Substitutions in a minibinder against MraZ

The target is the transcriptional regulator MraZ from Bacteroidota, or possibly one domain of it. The site combines strand and loop residues with a largely helical stretch near its C-terminus.

Target sequence: MFNSQYECKLDPKGRLVLPSKIKSAIPEANGTTLMLRMAEDKCLALYPMVEFKKLENQIKALSINNPEQRKLQRAFFITSVDVELDNSGRLLIPKLYQTYAGLEKEVVVVGMGSRIEIWNPENYLNNIIDPADMSSLMEKYLS

Starting binder, 70 residues long: SRAREIKRRYLRRMLALYREFVRALWRVLSRKAEEGGMSDEEFKREIRAIAERYSPRFEQARADYRRELQ

Backbone model:
């Protein structure tokens, strides 16, 4: 569904124009609302509503009678916010989310199958597979 | 600033290299996943070849960045 890597920019107000191929991969039935979440490794994750619902259902399956699972449920919901695509294909990233992900003028947008990720470029490059280690890692996981 | 511009150029170079590397990797992963695809040994060999092709380019980009900062 979502794929590829794009170099993008945030405007001074914190708006991001989604790459056209990313926008085209959003289901037409989704409408203009997307869910933005504070994600792993200090990136942001952006979901169509149907994909966010799947994740939400997994979180809801945790028991509210289990204190640790209840803490996970709470953290999940308070770090998620809906955002709207405007007529120009832009969305406003709230300041708290920009700060969390260390976003400045330059950002990297990546498609990750069912979700879009938004990254600080340096942080993104710190979270990729290094070619020097790739062969060893693949041999380990295949064995 | 000058340092900021050097870093921006470096990050763009690294992002481009990573994109090329991942595209090459994806072609091998896709062949491995196909029915009647490659053996585990062929897969390991192909992955090693990609790593050997791209590692020097990543290291060169890093070395160039370090040099430009000085």
């Amino acid at each position: 569904m979502f794929n590829s890597q794009y170099e993008c920019k945030l405007d001074p107000k914190g708006r991001l124009v989604l790459p056209s191929k990313i926008k085209s991969a959003i289901p037409e039935a989704n409408g203009t609302t997307l869910m933005l979440r504070m994600a792993e490794d200090k990136c942001l994750a952006l979901y169509p509503m149907v994909e966010f619902k799947k994740l939400e259902n997994q979180i809801k399956a945790l028991s509210i009678n289990n204190p640790e699972q209840r803490k996970l449920q709470r953290a999940f919901f308070i770090t998620s916010v809906d955002v709207e695509l405007d007529n120009s294909g832009r969305l406003l990233i709230p300041k708290l989310y920009q700060t969390y992900a260390g976003l400045e003028k330059e950002v990297v947008v990546v498609g990750m199958g069912s979700r879009i990720e938004i990254w600080n470029p340096e942080n993104y490059l710190n979270n990729i597979i290094d070619p020097a280690d790739m062969s060893s890692l693949m041999e380990k996981y295949l064995s | 600033s000058r340092a900021r511009e050097i870093k921006r150029r470096y990050l763009r170079r690294m992002l481009a290299l990573y994109r090329e590397f991942v595209r090459a990797l994806w072609r091998v992963l896709s062949r491995k996943a196909e029915e009647g695809g490659m053996s585990d040994e062929e897969f390991k060999r192909e992955i090693r070849a990609i790593a050997e092709r791209y590692s020097p380019r990543f290291e060169q980009a890093r070395a160039d960045y370090r040099r430009e900062l000085q």

All structures and binding changes here come from computation, not experiment. Each candidate is compared with the parent sequence, the best design so far, and its substitutions carry forward only if predicted binding improves.

1. Binder Leu11 rests against target Glu122 and Leu125, while Arg12 pairs with target Glu106. Does the p.Leu11Ile, p.Arg12Lys variant bind more tightly than the parent sequence? Prediction: Yes, it binds more tightly, and both substitutions stay. Ile11 meets target Pro121 and Leu125, and Lys12 pairs with target Glu7. Either rearrangement may outweigh binder Leu15 losing its backbone hydrogen bond to target Gln5.

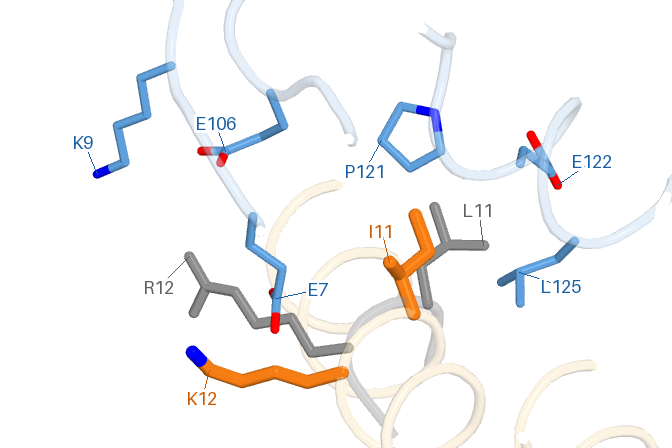
Substitutions p.Leu11Ile and p.Arg12Lys (old side chains gray, new orange) near target Glu7, Glu106, Pro121 and Leu125 (blue). Throughout, dashed lines are the polar contacts of just the one model drawn; the description keeps to bonds found in a majority of the models.

2. Binder Met14 touches target Leu125, and Lys44 touches target Met138 and Leu142. Do p.Met14Ile and p.Lys44Met give better affinity? Prediction: No, poorer affinity. No reliable bound structure emerges, so the cause stays open.

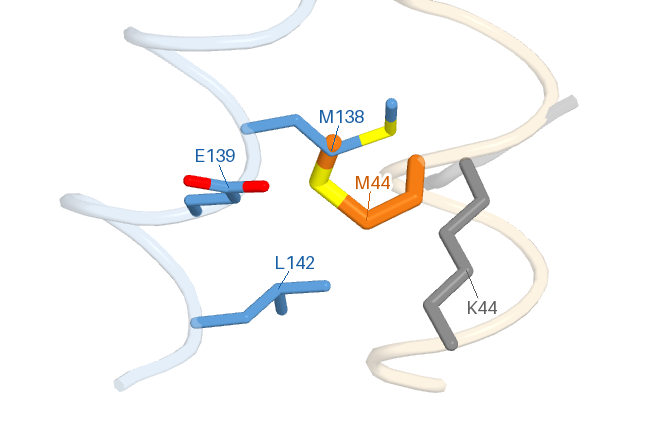
Substitution p.Lys44Met, overlaid on the parent pose, near target Met138 and Leu142.

3. Binder Tyr18 lies against target Tyr124 and Ile128, Leu25 meets target Met134, and Ala63 has no stable partner. Imagine p.Tyr18Ala, p.Leu25Thr and p.Ala63Val together: how would affinity compare? Prediction: Higher affinity, and all three carry forward. Ala18 only grazes MraZ, Thr25 keeps the methionine contact, and binder Leu15 regains its hydrogen bond. Removing the ring may let the helix settle better, though that change is not isolated.

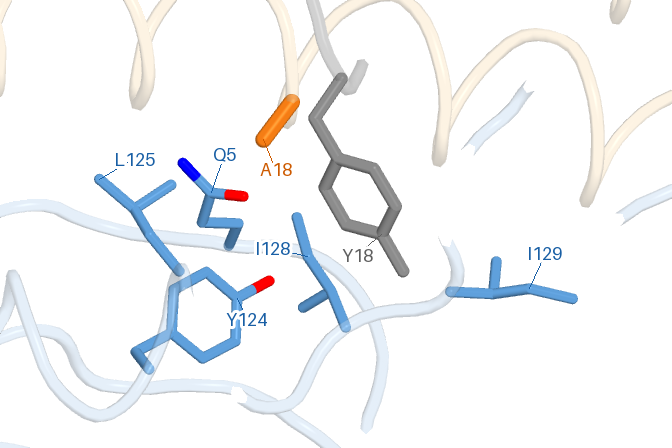
Substitution p.Tyr18Ala near target Gln5, Tyr124 and Ile128.

4. Binder Trp26 contacts target Met1, and Ser55 contacts target Pro131 and Ala132. Are p.Trp26Leu and p.Ser55Ala bad news for binding? Prediction: No, good news: binding rises, and both are kept. Leu26 meets target Ser4, while Ala55 retains serine's partners. Shedding a hydroxyl may suit that nonpolar patch, but either substitution could be responsible.

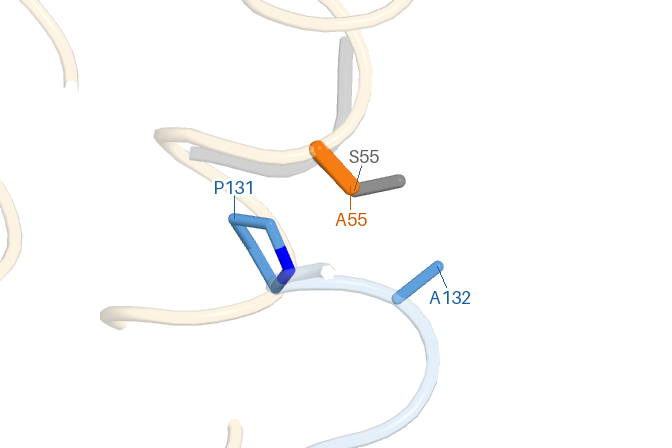
Substitution p.Ser55Ala beside target Pro131 and Ala132.

5. Binder Ile47 nestles against target Met134 and Met138, and Ala55 against target Pro131 and Ala132. Do p.Ile47Ala and p.Ala55Arg leave binding unchanged? Prediction: No, binding falls sharply. Ala47 gains a backbone hydrogen bond to target Ser135 but loses target Met134, Arg55 only skims its neighbors, and binder Arg62 loses its salt bridge to target Asp130. Poorer nonpolar packing is a plausible cause.

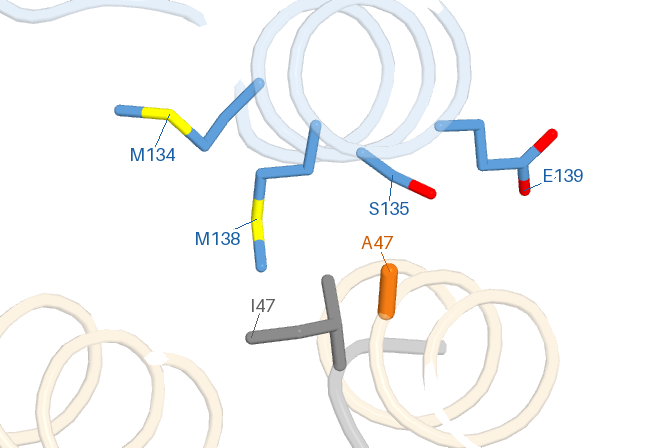
Substitution p.Ile47Ala near target Met134, Ser135 and Met138.

6. Binder Ala18 brushes target Gln5, Leu125 and Ile128, and Arg48 brushes target Ser135. Does the p.Ala18Ile, p.Arg48Leu variant bind more tightly? Prediction: No, binding is much weaker. Both new residues add packing, yet binder Leu15, Phe21 and Leu26 lose target Leu125, Ile129 and Ser4, respectively. Bulk at position 18 may displace the first helix.

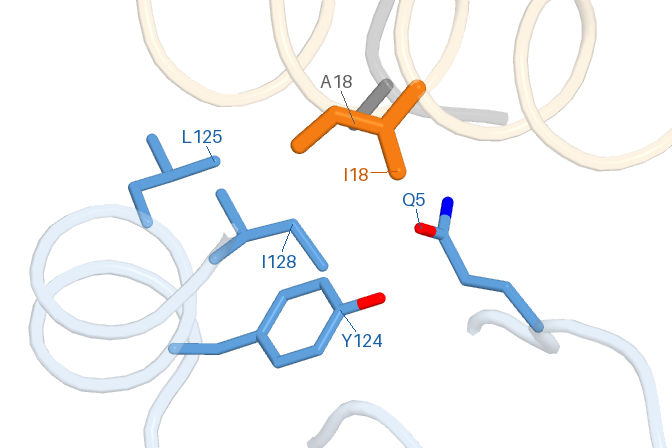
Substitution p.Ala18Ile near target Gln5, Tyr124 and Ile128.

7. Binder Leu29 makes no lasting target contact. Imagine changing only p.Leu29Ala: how would affinity compare? Prediction: Higher affinity, making this the parent sequence. Ala29 also lacks a partner, but binder Lys44 gains packing with target Met138 and a hydrogen bond to the backbone of target Leu142. The benefit appears indirect, perhaps through how the helices sit.

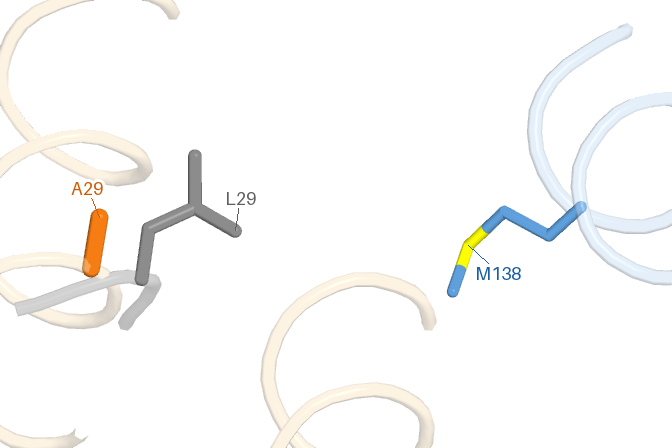
Substitution p.Leu29Ala with target Met138.

8. Binder Ile47 touches target Met134 and Met138. Is p.Ile47Val bad news for binding? Prediction: No, it is roughly neutral, and isoleucine stays. Valine reaches both methionines, suggesting that a slightly shorter branched side chain suffices.

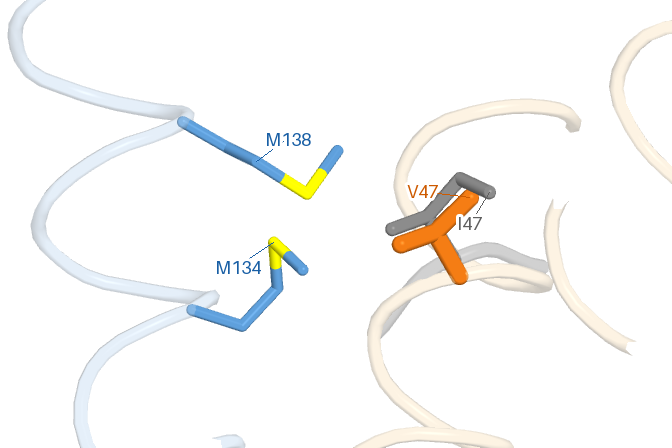
Substitution p.Ile47Val beside target Met134 and Met138.

9. Binder Ile11 contacts target Glu122 and Leu125, while Ala18 grazes target Gln5 and Ile128. Do p.Ile11Leu and p.Ala18Val leave binding unchanged? Prediction: No, binding drops steeply. Leu11 keeps the same partners and Val18 presses on target Ile128, but binder Leu26 loses target Asn3 and Ser4. Crowding at position 18 is again plausible, though unproven.

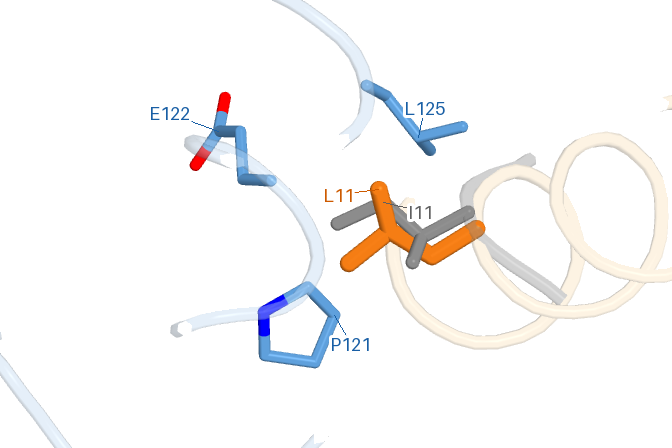
Substitution p.Ile11Leu near target Glu122 and Leu125.

10. Binder Val22 lightly contacts target Ser4 and Gln5. Does p.Val22Tyr leave binding unchanged? Prediction: No, binding goes down. Tyr22 meets target Ile128 and hydrogen-bonds to the backbone of target Ile129, but binder Leu26 loses target Ser4 and binder Lys44 loses its hydrogen bond. Accommodating the ring apparently costs more than it earns.

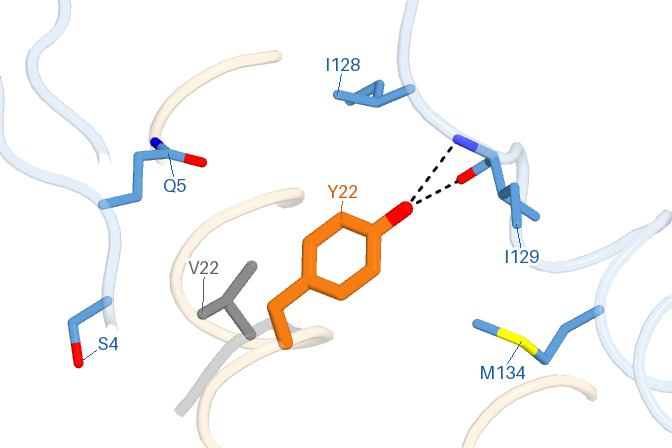
Substitution p.Val22Tyr near target Ser4, Ile128 and Ile129.

11. Binder Arg19 pairs with target Glu7, Val22 skims target Ser4 and Gln5, and Tyr54 rests on target Pro131. Does the p.Arg19Phe, p.Val22Asn, p.Tyr54Asp variant bind more tightly? Prediction: No, binding is far weaker. Phe19 trades the salt bridge for packing with target Gln5, although binder Lys12 picks up target Glu7. Asn22 makes little contact, and Asp54 puts charge against the nonpolar proline. Any of these may contribute.

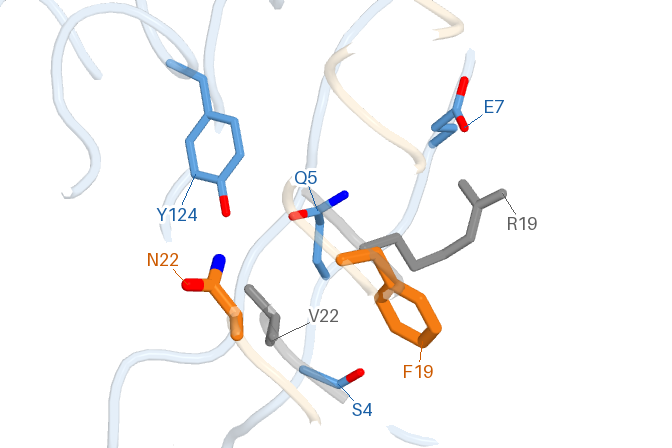
Substitutions p.Arg19Phe and p.Val22Asn near target Gln5, Glu7 and Tyr124.

12. Binder Leu15 sits among target Glu7, Val108, Tyr124 and Leu125, while Ala18 brushes target Gln5 and Ile128. Do p.Leu15Tyr and p.Ala18Arg give better affinity? Prediction: No, much poorer affinity. The binder cannot be placed with confidence, so overcrowding by these larger, more polar residues is only a guess.

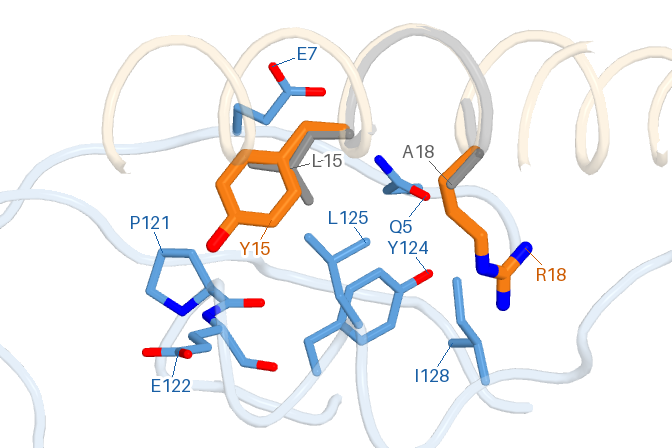
Substitutions p.Leu15Tyr and p.Ala18Arg, overlaid on the parent pose, near target Tyr124, Leu125 and Ile128.

13. Binder Arg19 pairs with target Glu7, while Tyr54 and Phe58 contact target Pro131. Imagine p.Arg19Pro, p.Tyr54His and p.Phe58Leu together: how would affinity compare? Prediction: Far lower affinity. The new contacts are uncertain. Proline removes a charge and may disrupt the helix, but the other substitutions could also matter.

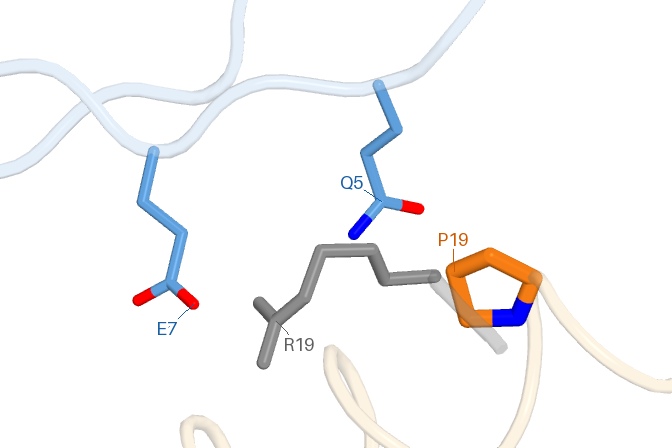
Substitution p.Arg19Pro with target Gln5 and Glu7.

14. Binder Asp40 has no stable target partner, and Arg48 now rests against target Ser135. Are p.Asp40Met and p.Arg48Ala bad news for binding? Prediction: No, good news: binding rises, and both join the parent sequence. Met40 grazes target Leu142 and Ser143, and Ala48 grazes target Ser135 and Met138. Such faint contacts do not explain the gain.

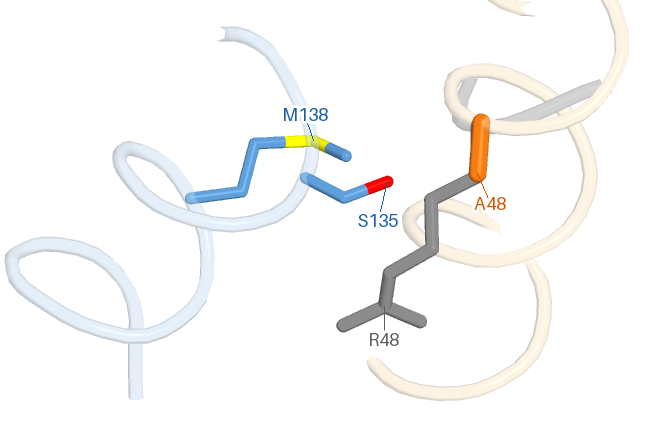
Substitution p.Arg48Ala near target Ser135 and Met138.

15. Binder Leu15 occupies the patch around target Val108, Tyr124 and Leu125, and Phe21 meets target Pro131 and Met134. Do p.Leu15His and p.Phe21Val leave binding unchanged? Prediction: No, binding falls greatly. There is no dependable structure, but making one hydrophobic anchor polar while shrinking another could account for the loss.

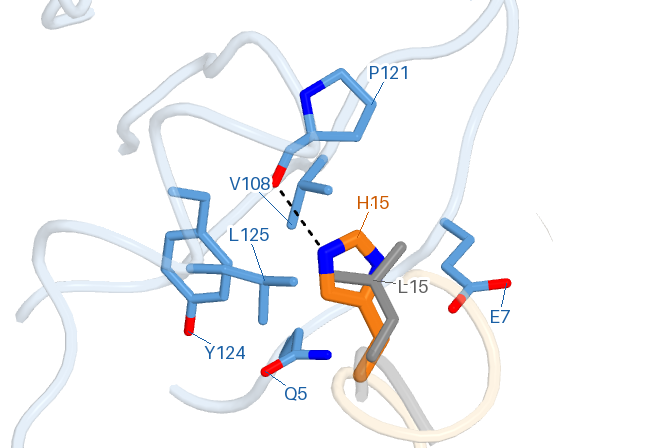
Substitution p.Leu15His with target Val108, Tyr124 and Leu125.

16. Binder Leu26 touches target Asn3 and Ser4, and Tyr54 touches target Pro131. Does the p.Leu26Met, p.Tyr54Phe variant bind more tightly? Prediction: No, binding is weaker. Met26 retains only target Asn3, while Phe54 still meets the proline. The lost serine contact may matter, as may the missing tyrosine hydroxyl.

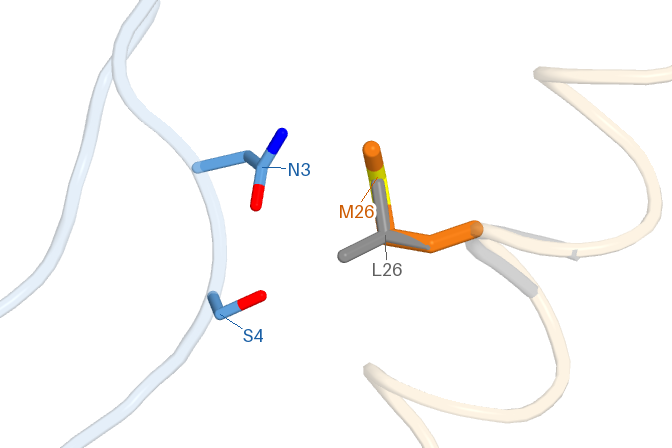
Substitution p.Leu26Met beside target Asn3 and Ser4.

17. Binder Arg19 makes a salt bridge with target Glu7 and a backbone hydrogen bond with target Gln5, while Phe58 lies against target Pro131. Do p.Arg19Lys and p.Phe58Ala give better affinity? Prediction: No, poorer affinity. Lys19, though still positive, merely brushes target Gln5, and Ala58 has no lasting contact. Either loss could be responsible.

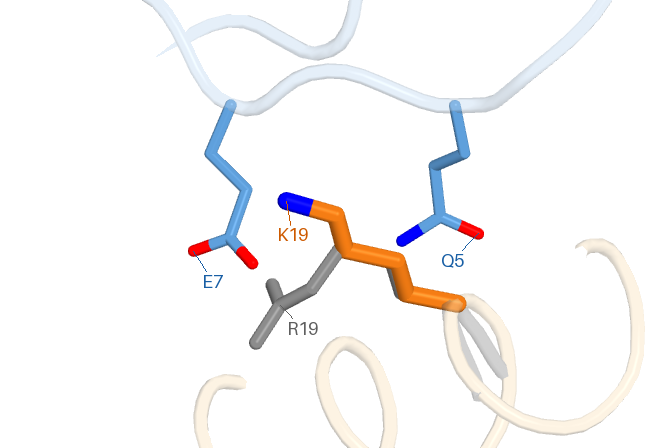
Substitution p.Arg19Lys near target Gln5 and Glu7.

The best design is candidate 14, which also carries the substitutions of candidates 1, 3, 4 and 7. It is predicted to bind far better than the starting binder, with a confidently modelled interface.

Final sequence: SRAREIKRRYIKRMLALAREFVRATLRVASRKAEEGGMSMEEFKREIAAIAERYAPRFEQARVDYRRELQ

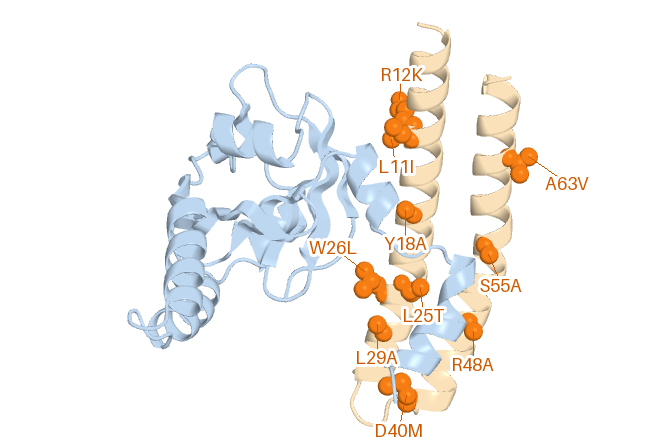
The final complex, with MraZ pale blue, the binder pale orange and side chains that differ from the start as orange spheres.

What, then, does MraZ want from a binder? The predictions favor hydrophobic side chains on two patches. Binder Ile11, Met14 and Leu15 gather around target Leu125, while binder Phe21, Ile47, Tyr54 and Phe58 cover the stretch containing target Pro131, Met134 and Met138. Aromatic rings appear to suit the proline, and isoleucine or valine the methionines. Binder Lys7, Arg19 and Arg62 supply positive charge for target Glu122, Glu7 and Asp130, respectively, and binder Leu26 and Lys44 hold the loops near the target's two ends.

The predictions also favor keeping some binder positions small: alanine at 18, 29, 48 and 55, and valine at 22, although of these only 22 and 29 are tested alone. They argue against bulk at 18 or 22, polar replacements for Leu15, charge against target Pro131, proline within the helix, and trimming hydrophobic anchors to alanine.